The target is a virion structural protein, or possibly one domain of it.

Target sequence: MATTKEKFDSTGGFSIDKTVIVDELRNAKDLNTLEIKNSEYTDSARRTFILRGLNTAVLQLDVNGTQVTIENDTINFVTGHIMGVNASGTVYSAKLESVVFCDSVGATTVLSSMRTVIKDDVPSGQTWNIDPLGSSNRFSYNTTRAGTTNNIKWVAVTEVVSIEWQ

Starting nanobody, numbered sequentially along the chain: QVQLVESGGGLVQAGGSLRLSCAASGRTDGINYMGWFRQAPGKEREFVAVVIWSSGSTDYAHSVKGRFTISRDNAKNTVYLQMNSLKPEDTAVYYCAVVVLTDSGQEEYYWGQGTQVTVSS

The predicted pose of the binder on its target:
Amino acid sequence: MATTKEKFDSTGGFSIDKTVIVDELRNAKDLNTLEIKNSEYTDSARRTFILRGLNTAVLQLDVNGTQVTIENDTINFVTGHIMGVNASGTVYSAKLESVVFCDSVGATTVLSSMRTVIKDDVPSGQTWNIDPLGSSNRFSYNTTRAGTTNNIKWVAVTEVVSIEWQ
Amino acid sequence: QVQLVESGGGLVQAGGSLRLSCAASGRTDGINYMGWFRQAPGKEREFVAVVIWSSGSTDYAHSVKGRFTISRDNAKNTVYLQMNSLKPEDTAVYYCAVVVLTDSGQEEYYWGQGTQVTVSS
């Protein structure tokens, strides 16, 4: 006869070290990353991240320069929802979809990429650019500011769908 | 710690062509982009063209689009500016620029000393 397992239940949500991570309205909050991994198909996963940077940069997960890890022997579909903004209200927004390969020794290559520009208010005489970047078991975006000294804040919501190809 | 060596400036008649070169040396492993800016007397330095090092993507100021072409030679860390259909208003000192990211992730700009381009009518 199978036993019924008890659930943990809470009316107020719960927190880690006084930071609420599920509130009383069932909102997940303040997560650094989210990983979905099917326990029966351990060769694949979906991971979601927020990358940030300022001006010309390689975007980062944290103030220490951490980038998204890409495991050896994987093929990855990477989707980025990207925005650059300045204090004047200028917006560049695009979706970048990339196929990223990592070999058995960590060489990480963007095999292809497609850009869908959503909004481009960038003034004449300026260049705001963003490209996918793979290197040594890492993925990020390379951002470029040219023709202006005004600060550009970058955010990229990044989803990685990975599978071991061997 | 990047040095830039520019060449190719000079005097040319309106409608003519000129090709500028800029070779980068030193610590070039962090180059984010290379490009060209220009400054006419009494005016602010203005953007002309850029090539993004990681992708090879290019962009241009509206005033030169269709007339100027930026290209690169990755093996030599060199950028070129082909200037066609030159006009007197293209007369300026042309500066090569490179942007390198420091280990702390900050932009570091390096500029050439500039090369004069003069377009006579």
């Amino acid at each position: 006869m199978a036993t019924t397992k008890e659930k943990f239940d809470s009316t107020g949500g719960f927190s880690i070290d006084k930071t609420v991570i599920v509130d009383e309205l069932r909102n997940a909050k303040d997560l650094n990353t989210l990983e979905i991994k099917n326990s029966e198909y351990t060769d694949s996963a979906r991971r979601t991240f927020i990358l940030r940077g300022l001006n010309t940069a390689v975007l980062q997960l944290d103030v220490n320069g951490t980038q998204v890890t890409i495991e050896n022997d994987t093929i990855n579909f990477v989707t980025g929802h990207i925005m650059g903004v300045n204090a004047s209200g200028t917006v560049y927004s695009a979706k970048l979809e990339s196929v990223v390969f990592c070999d058995s020794v960590g060489a990480t290559t963007v095999l292809s990429s497609m850009r869908t520009v959503i909004k481009d208010d960038v003034p004449s005489g300026q260049t705001w650019n963003i490209d996918p970047l793979g290197s040594s078991n890492r993925f990020s975006y390379n951002t470029t500011r040219a023709g202006t000294t005004n600060n550009i804040k970058w955010v990229a919501v990044t989803e990685v769908v990975s599978i071991e190809w061997q | 710690q990047v040095q830039l060596v520019e060449s190719g400036g000079g005097l040319v008649q309106a409608g003519g062509s000129l090709r500028l070169s800029c070779a980068a040396s030193g610590r070039t492993d962090g180059i984010n982009y290379m490009g060209w800016f220009r400054q006419a007397p009494g005016k602010e330095r203005e953007f002309v063209a850029v090539v993004i090092w990681s992708s090879g993507s290019t962009d241009y100021a509206h005033s030169v689009k269709g007339r100027f072409t930026i290209s690169r030679d990755n093996a030599k860390n060199t950028v070129y500016l082909q200037m066609n259909s030159l006009k007197p208003e293209d007369t300026a000192v042309y500066y090569c620029a490179v942007v390198v990211l420091t280990d702390s992730g900050q932009e570091e700009y390096y500029w050439g000393q500039g090369t004069q381009v003069t377009v006579s009518s």

All structures and outcomes here come from a structure prediction model, and no binding was measured.

## Step 1: Positions 52, 59, 101 and 105

What happens when the starting nanobody takes Ile52→Val and Asp59→Ser in CDR2, with Leu101→Ile and Gly105→Arg in CDR3?

The set is predicted to impair binding, and the model cannot place the variant reliably. Originally, Ile52 rests against the target's Thr144, Asp59 hydrogen-bonds to its Thr127, Leu101 lies against its Thr56 and Ala57, and Gly105 grazes Thr56. Shorter side chains may fall short of their partners, or arginine may crowd the site, but the effects cannot be separated. The starting design remains the current lead.

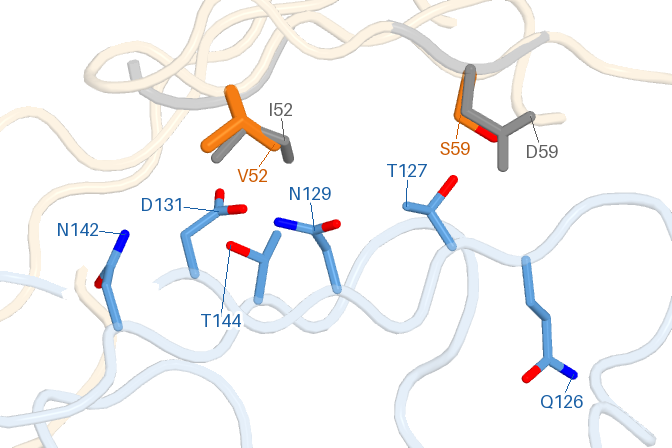
Ile52→Val and Asp59→Ser are overlaid on the starting pose near target Thr127 and Thr144, with old side chains gray, new ones orange and target residues blue. Only one of the repeated predictions is pictured each time, with dashes for its possible hydrogen bonds; the text follows the consensus of the predictions, so the two can differ.

## Step 2: Positions 33, 50 and 57

How does the nanobody fare with Tyr33→Trp in CDR1, plus Val50→Ile and Ser57→Thr in CDR2?

The modelled interface improves, and this variant becomes the current lead. Like tyrosine, Trp33 covers the target's Thr144 and Ala146 and hydrogen-bonds to the backbone of its Arg145. Ile50 keeps valine's contact with target Thr127, while Thr57 brushes Asn129 as well as Asp131. The binder's framework residue Phe37 also gains contact with target Gly147. Larger side chains plausibly fill the space over these small target residues better, though no single mutation can be credited.

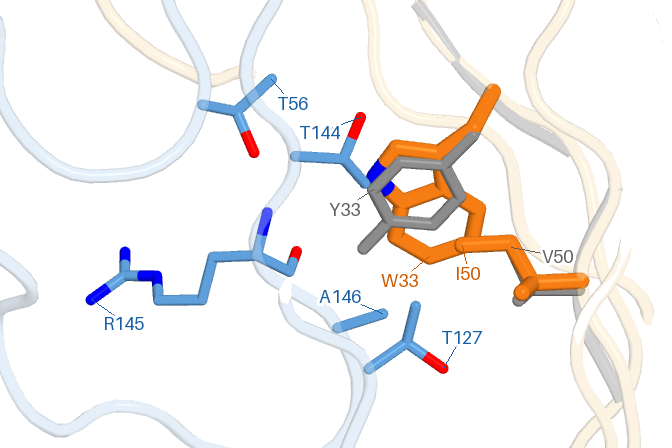
Tyr33→Trp and Val50→Ile are shown with target Thr127, Thr144, Arg145 and Ala146.

## Step 3: Position 50

What does Ile50→Asp do on its own?

It is predicted to diminish binding sharply, so Ile50 stays. Isoleucine sits against the target's Thr127, whereas aspartate leaves the model without a dependable pose. Valine and isoleucine both offer hydrocarbon to this threonine. A carboxylate probably pays too much to shed its water in the same place.

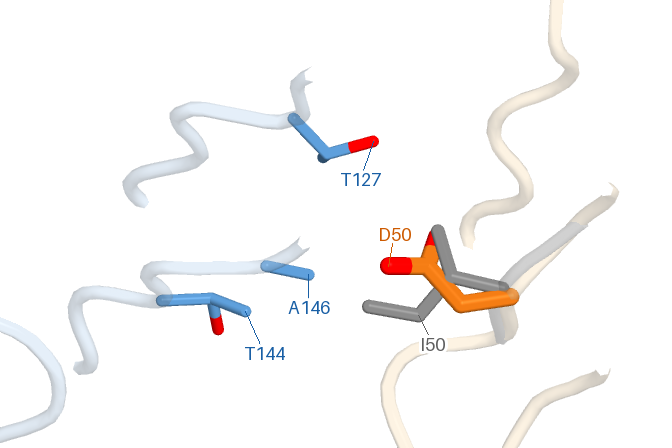
Ile50→Asp is overlaid on the current lead's pose beside target Thr127, Thr144 and Ala146.

## Step 4: Positions 54, 101 and 107

What follows from Ser54→Glu in CDR2, together with Leu101→Val and Glu107→Asn in CDR3?

By the model, the variant is far less likely to bind, and it is set aside. No convincing complex emerges. In the current lead, Ser54 hydrogen-bonds to target Asn142 and Leu101 touches Thr56 and Ala57. Glu107 hydrogen-bonds to the side chain and backbone of target Thr56 and forms a salt bridge with Arg145. Asparagine is shorter and cannot form that bridge, but the other mutations may contribute too.

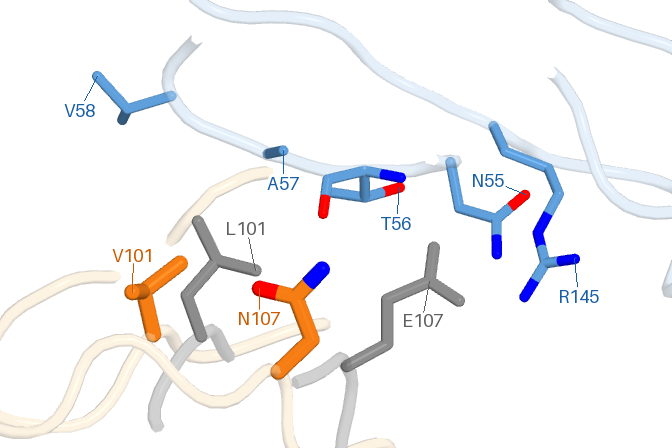
Glu107→Asn and Leu101→Val are overlaid on the current lead's pose near target Thr56, Ala57 and Arg145.

## Step 5: Positions 55, 57 and 101

What is the effect of combining Ser55→Asn, Thr57→Ile and Leu101→Trp?

The modelled interface deteriorates badly, and the current lead stands. The variant finds no reliable placement. It replaces the serine that hydrogen-bonds to target Asp131, the threonine skimming Asn129 and Asp131, and the leucine lying on Thr56 and Ala57. Every replacement is bigger, so crowding is a reasonable guess, although its location is unresolved.

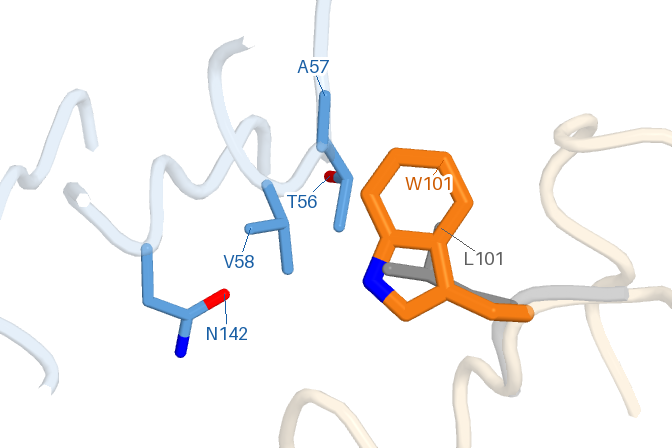
Leu101→Trp is overlaid on the current lead's pose by target Thr56, Ala57 and Val58.

## Step 6: Position 52

How does the isomer swap Ile52→Leu turn out?

It is predicted to impair binding and is not kept. Ile52 contacts both Asn129 and Thr144 of the target, but leucine retains only Thr144. Hydrogen bonds also vanish nearby: binder Asn32 to target Thr144, Trp33 to the Arg145 backbone, and Ser54 to Asn142. Moving the branch one carbon outward appears to change how the neighbouring loops sit, suggesting that shape matters here as well as hydrophobicity.

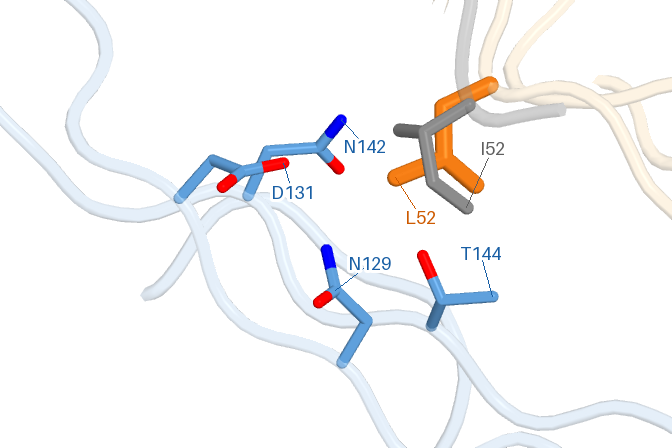
Ile52→Leu is shown with target Asn129, Asn142 and Thr144.

## Step 7: Positions 52, 55 and 107

Where do Ile52→Val, Ser55→Glu and Glu107→Trp take the design?

They make it much less likely to bind, by the model, and are dropped. With no trustworthy pose, only the old contacts offer clues. Valine trims the side chain touching target Asn129 and Thr144. Glutamate puts a negative charge where Ser55 bonds to the acidic target Asp131. Tryptophan replaces Glu107's polar links to Thr56 and Arg145 with a bulky ring. Any of these could be responsible.

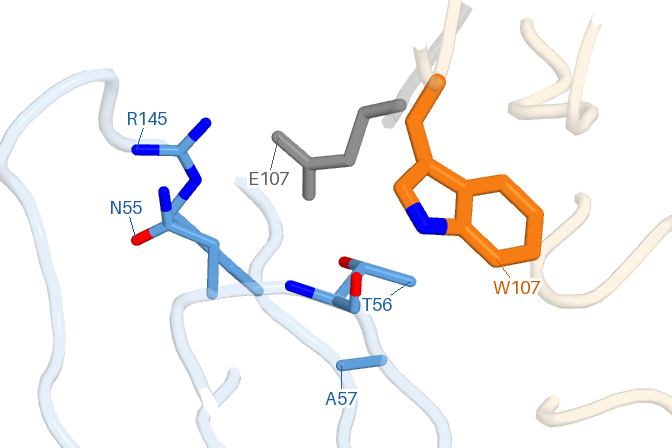
Glu107→Trp is overlaid on the current lead's pose near target Thr56 and Arg145.

## Step 8: Position 107

What does Glu107→Gln do alone?

A large loss of binding is predicted, so glutamate stays. The model can no longer settle on a pose. Glutamine has nearly the same shape and can still hydrogen-bond, but it has no charge to pair with target Arg145, and one acceptor oxygen becomes a donor group. In this design, the carboxylate's links to Arg145 and Thr56 seem to help hold CDR3 in place.

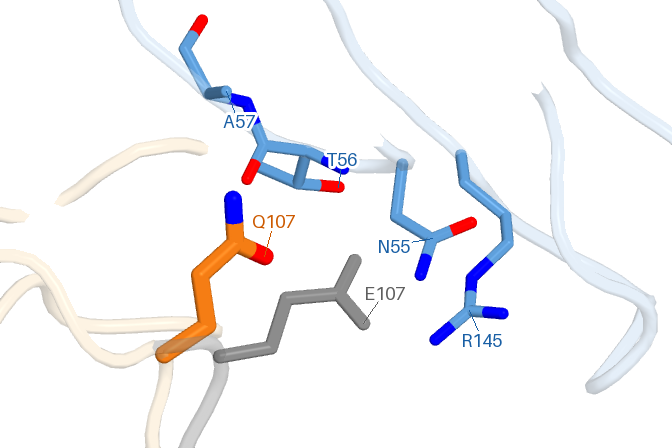
Glu107→Gln is overlaid on the current lead's pose near target Thr56 and Arg145.

## Step 9: Position 55

What comes of Ser55→His?

The modelled interface deteriorates severely, and Ser55 is retained. Its small hydroxyl hydrogen-bonds to target Asp131 at close range, while the histidine variant has no credible placement. Histidine can also donate a hydrogen bond, so size or geometry is the likelier problem. That would fit the asparagine and glutamate variants too, although both carried other mutations.

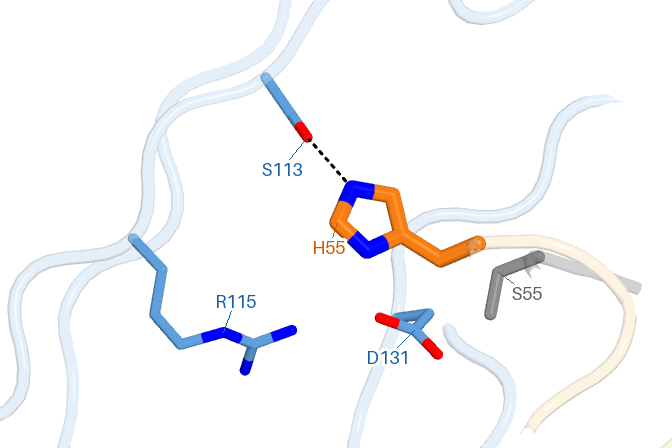
Ser55→His is shown with target Ser113, Arg115 and Asp131.

## Step 10: Position 54

And what about Ser54→Asn, next door?

Predicted binding is essentially unchanged, and the current lead is kept. The serine's hydrogen bond to target Asn142 disappears, and asparagine only grazes target Leu133. That bond therefore seems dispensable: a contact can appear in a structure without contributing much.

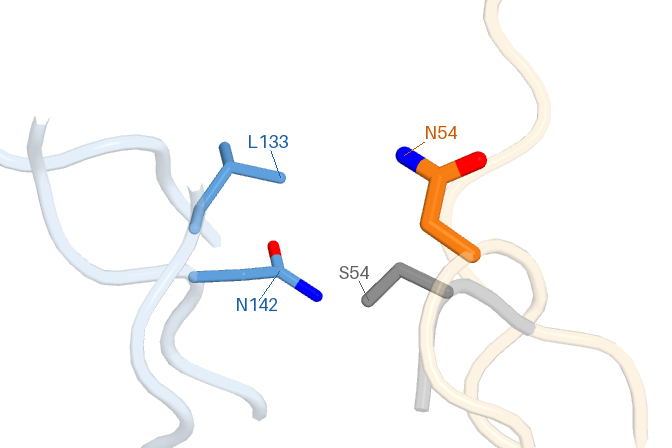
Ser54→Asn is shown with target Leu133 and Asn142.

## Step 11: Positions 54, 59, 99 and 106

What results from Ser54→Asp and Asp59→His in CDR2, alongside Val99→Ala and Gln106→Glu in CDR3?

Together they are predicted to boost binding, and all carry forward in the new lead. Where Asp59 bonded to target Thr127, His59 lies against Asn129 and hydrogen-bonds to both it and Asp131. Asp54 gives up serine's bond to Asn142, Ala99 loses valine's faint touch on Thr56, and position 106 still has no lasting target contact.

The pose also shifts. In the binder's framework, Phe37 reaches target Ala146, Glu46 meets Ser124, and Phe47 forms a backbone-to-backbone hydrogen bond with Ser124. Meanwhile, binder Asn32 loses its hold on Thr56, Asn142 and Thr144. Histidine suits an acidic partner such as Asp131 and may drive the gain, but it is not tested alone.

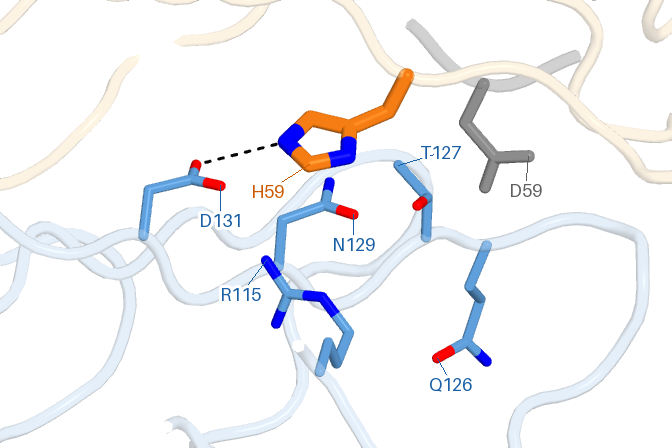
Asp59→His is shown with target Thr127, Asn129 and Asp131.

## Step 12: Position 107 again

How does the current lead respond to Glu107→His?

The modelled interface is about as good as before, and Glu107 stays. Histidine still rests on target Thr56 but loses the hydrogen bond to it and the salt bridge with Arg145. Given the glutamine result, the contacts do not explain this tolerance. The shifted pose may depend less on the charge, or the ring may compensate through packing.

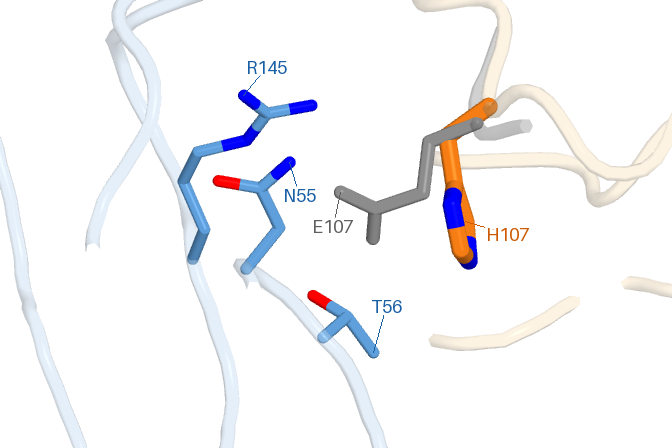
Glu107→His is shown with target Asn55, Thr56 and Arg145.

## Step 13: Positions 50, 107 and 109

What do Ile50→Pro, Glu107→Trp and Tyr109→Leu do together?

They are predicted to impair binding heavily and are discarded. The model finds no secure pose. In the current lead, Ile50 contacts target Thr127, Glu107 engages Thr56 and Arg145, and Tyr109 in CDR3 hydrogen-bonds to Arg145 while resting on Thr149. The variant thus replaces both of these polar partners of the arginine. Proline could also distort the binder's strand, so the cause is uncertain.

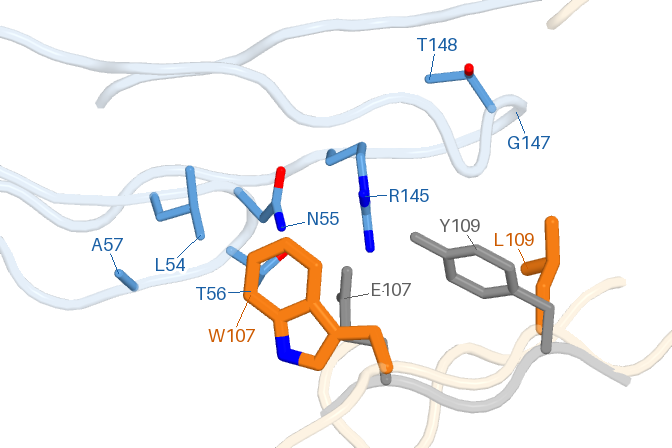
Glu107→Trp and Tyr109→Leu are overlaid on the current lead's pose near target Thr56, Arg145 and Thr148.

## Step 14: Positions 33, 59, 107 and 109

What if the reversions Trp33→Tyr and His59→Asp are joined by Glu107→Asp and Tyr109→Asp?

This variant is far less likely to bind, by the model, and the current lead is unchanged. Its placement is unreliable. The reversions shrink the ring over target Thr144 and Ala146 and remove histidine's bonds to Asn129 and Asp131. Aspartates at 107 and 109 have the charge to attract target Arg145, but may lack glutamate's reach and tyrosine's broad surface against Thr149. Their individual effects are unknown.

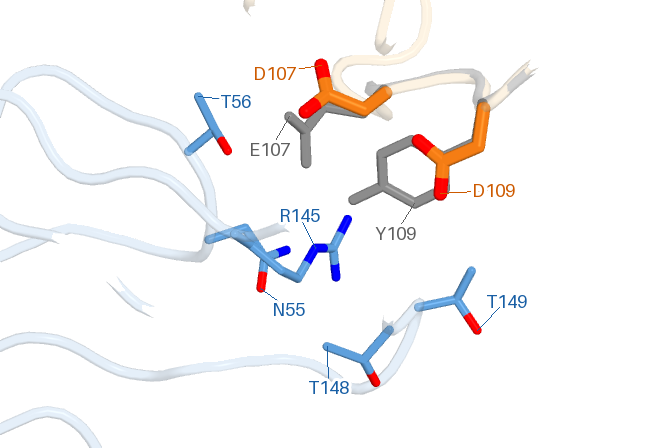
Glu107→Asp and Tyr109→Asp are overlaid on the current lead's pose near target Thr56, Arg145 and Thr149.

## Step 15: Position 32

What does Asn32→Ala in CDR1 change?

It is predicted to improve binding and is carried forward. Asparagine and alanine both merely skim target Thr56, so the contacts do not account for the gain. Asn32 lost its hydrogen bonds to the target in step 11, and removing an amide left without those partners may help.

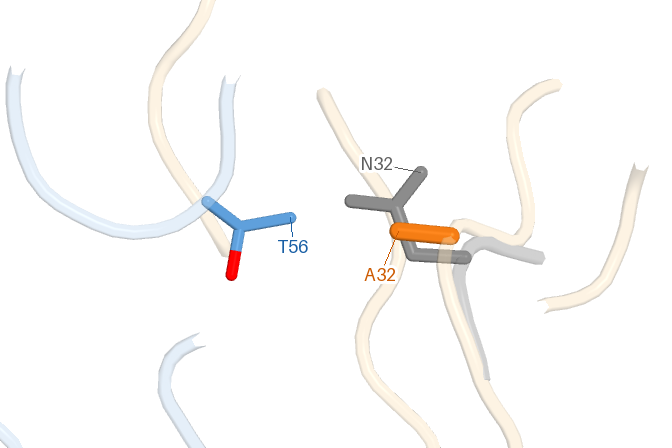
Asn32→Ala is shown beside target Thr56.

## What the predictions favor

The best design comes from step 15. It is predicted to bind far better than the starting nanobody, with a confidently modelled interface. It carries Asn32→Ala, Tyr33→Trp, Val50→Ile, Ser54→Asp, Ser57→Thr, Asp59→His, Val99→Ala and Gln106→Glu.

Final sequence: QVQLVESGGGLVQAGGSLRLSCAASGRTDGIAWMGWFRQAPGKEREFVAIVIWDSGTTHYAHSVKGRFTISRDNAKNTVYLQMNSLKPEDTAVYYCAVAVLTDSGEEEYYWGQGTQVTVSS

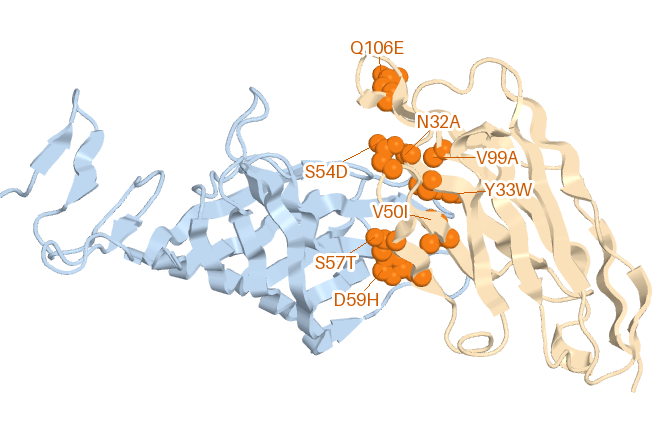
The final complex has the target in pale blue, the binder in pale orange and the side chains that differ from the start as orange spheres.

The predictions favor snug, largely nonpolar cover for the target's small strand residues: a large aromatic at binder position 33 over Thr144 and Ala146, isoleucine at 50 against Thr127, and isoleucine at 52 against Thr144. Framework residues Phe37, Glu46 and Phe47 extend the interface to target Gly147 and the loop around Ser124.

Around this cover, they favor matched polar groups. His59 bonds to target Asn129 and Asp131, Glu107 to Thr56 and Arg145, and Tyr109 to Arg145. Histidine is tolerated at 107 in the shifted pose. Positions 32 and 55 are best kept small, while 54 can do without its hydrogen bond.

The single mutations argue against aspartate at 50, leucine at 52, histidine at 55 and, at least in the earlier pose, glutamine at 107. Replacements of Leu101 and Tyr109 fare poorly only in combinations, so the case for keeping those residues is less certain.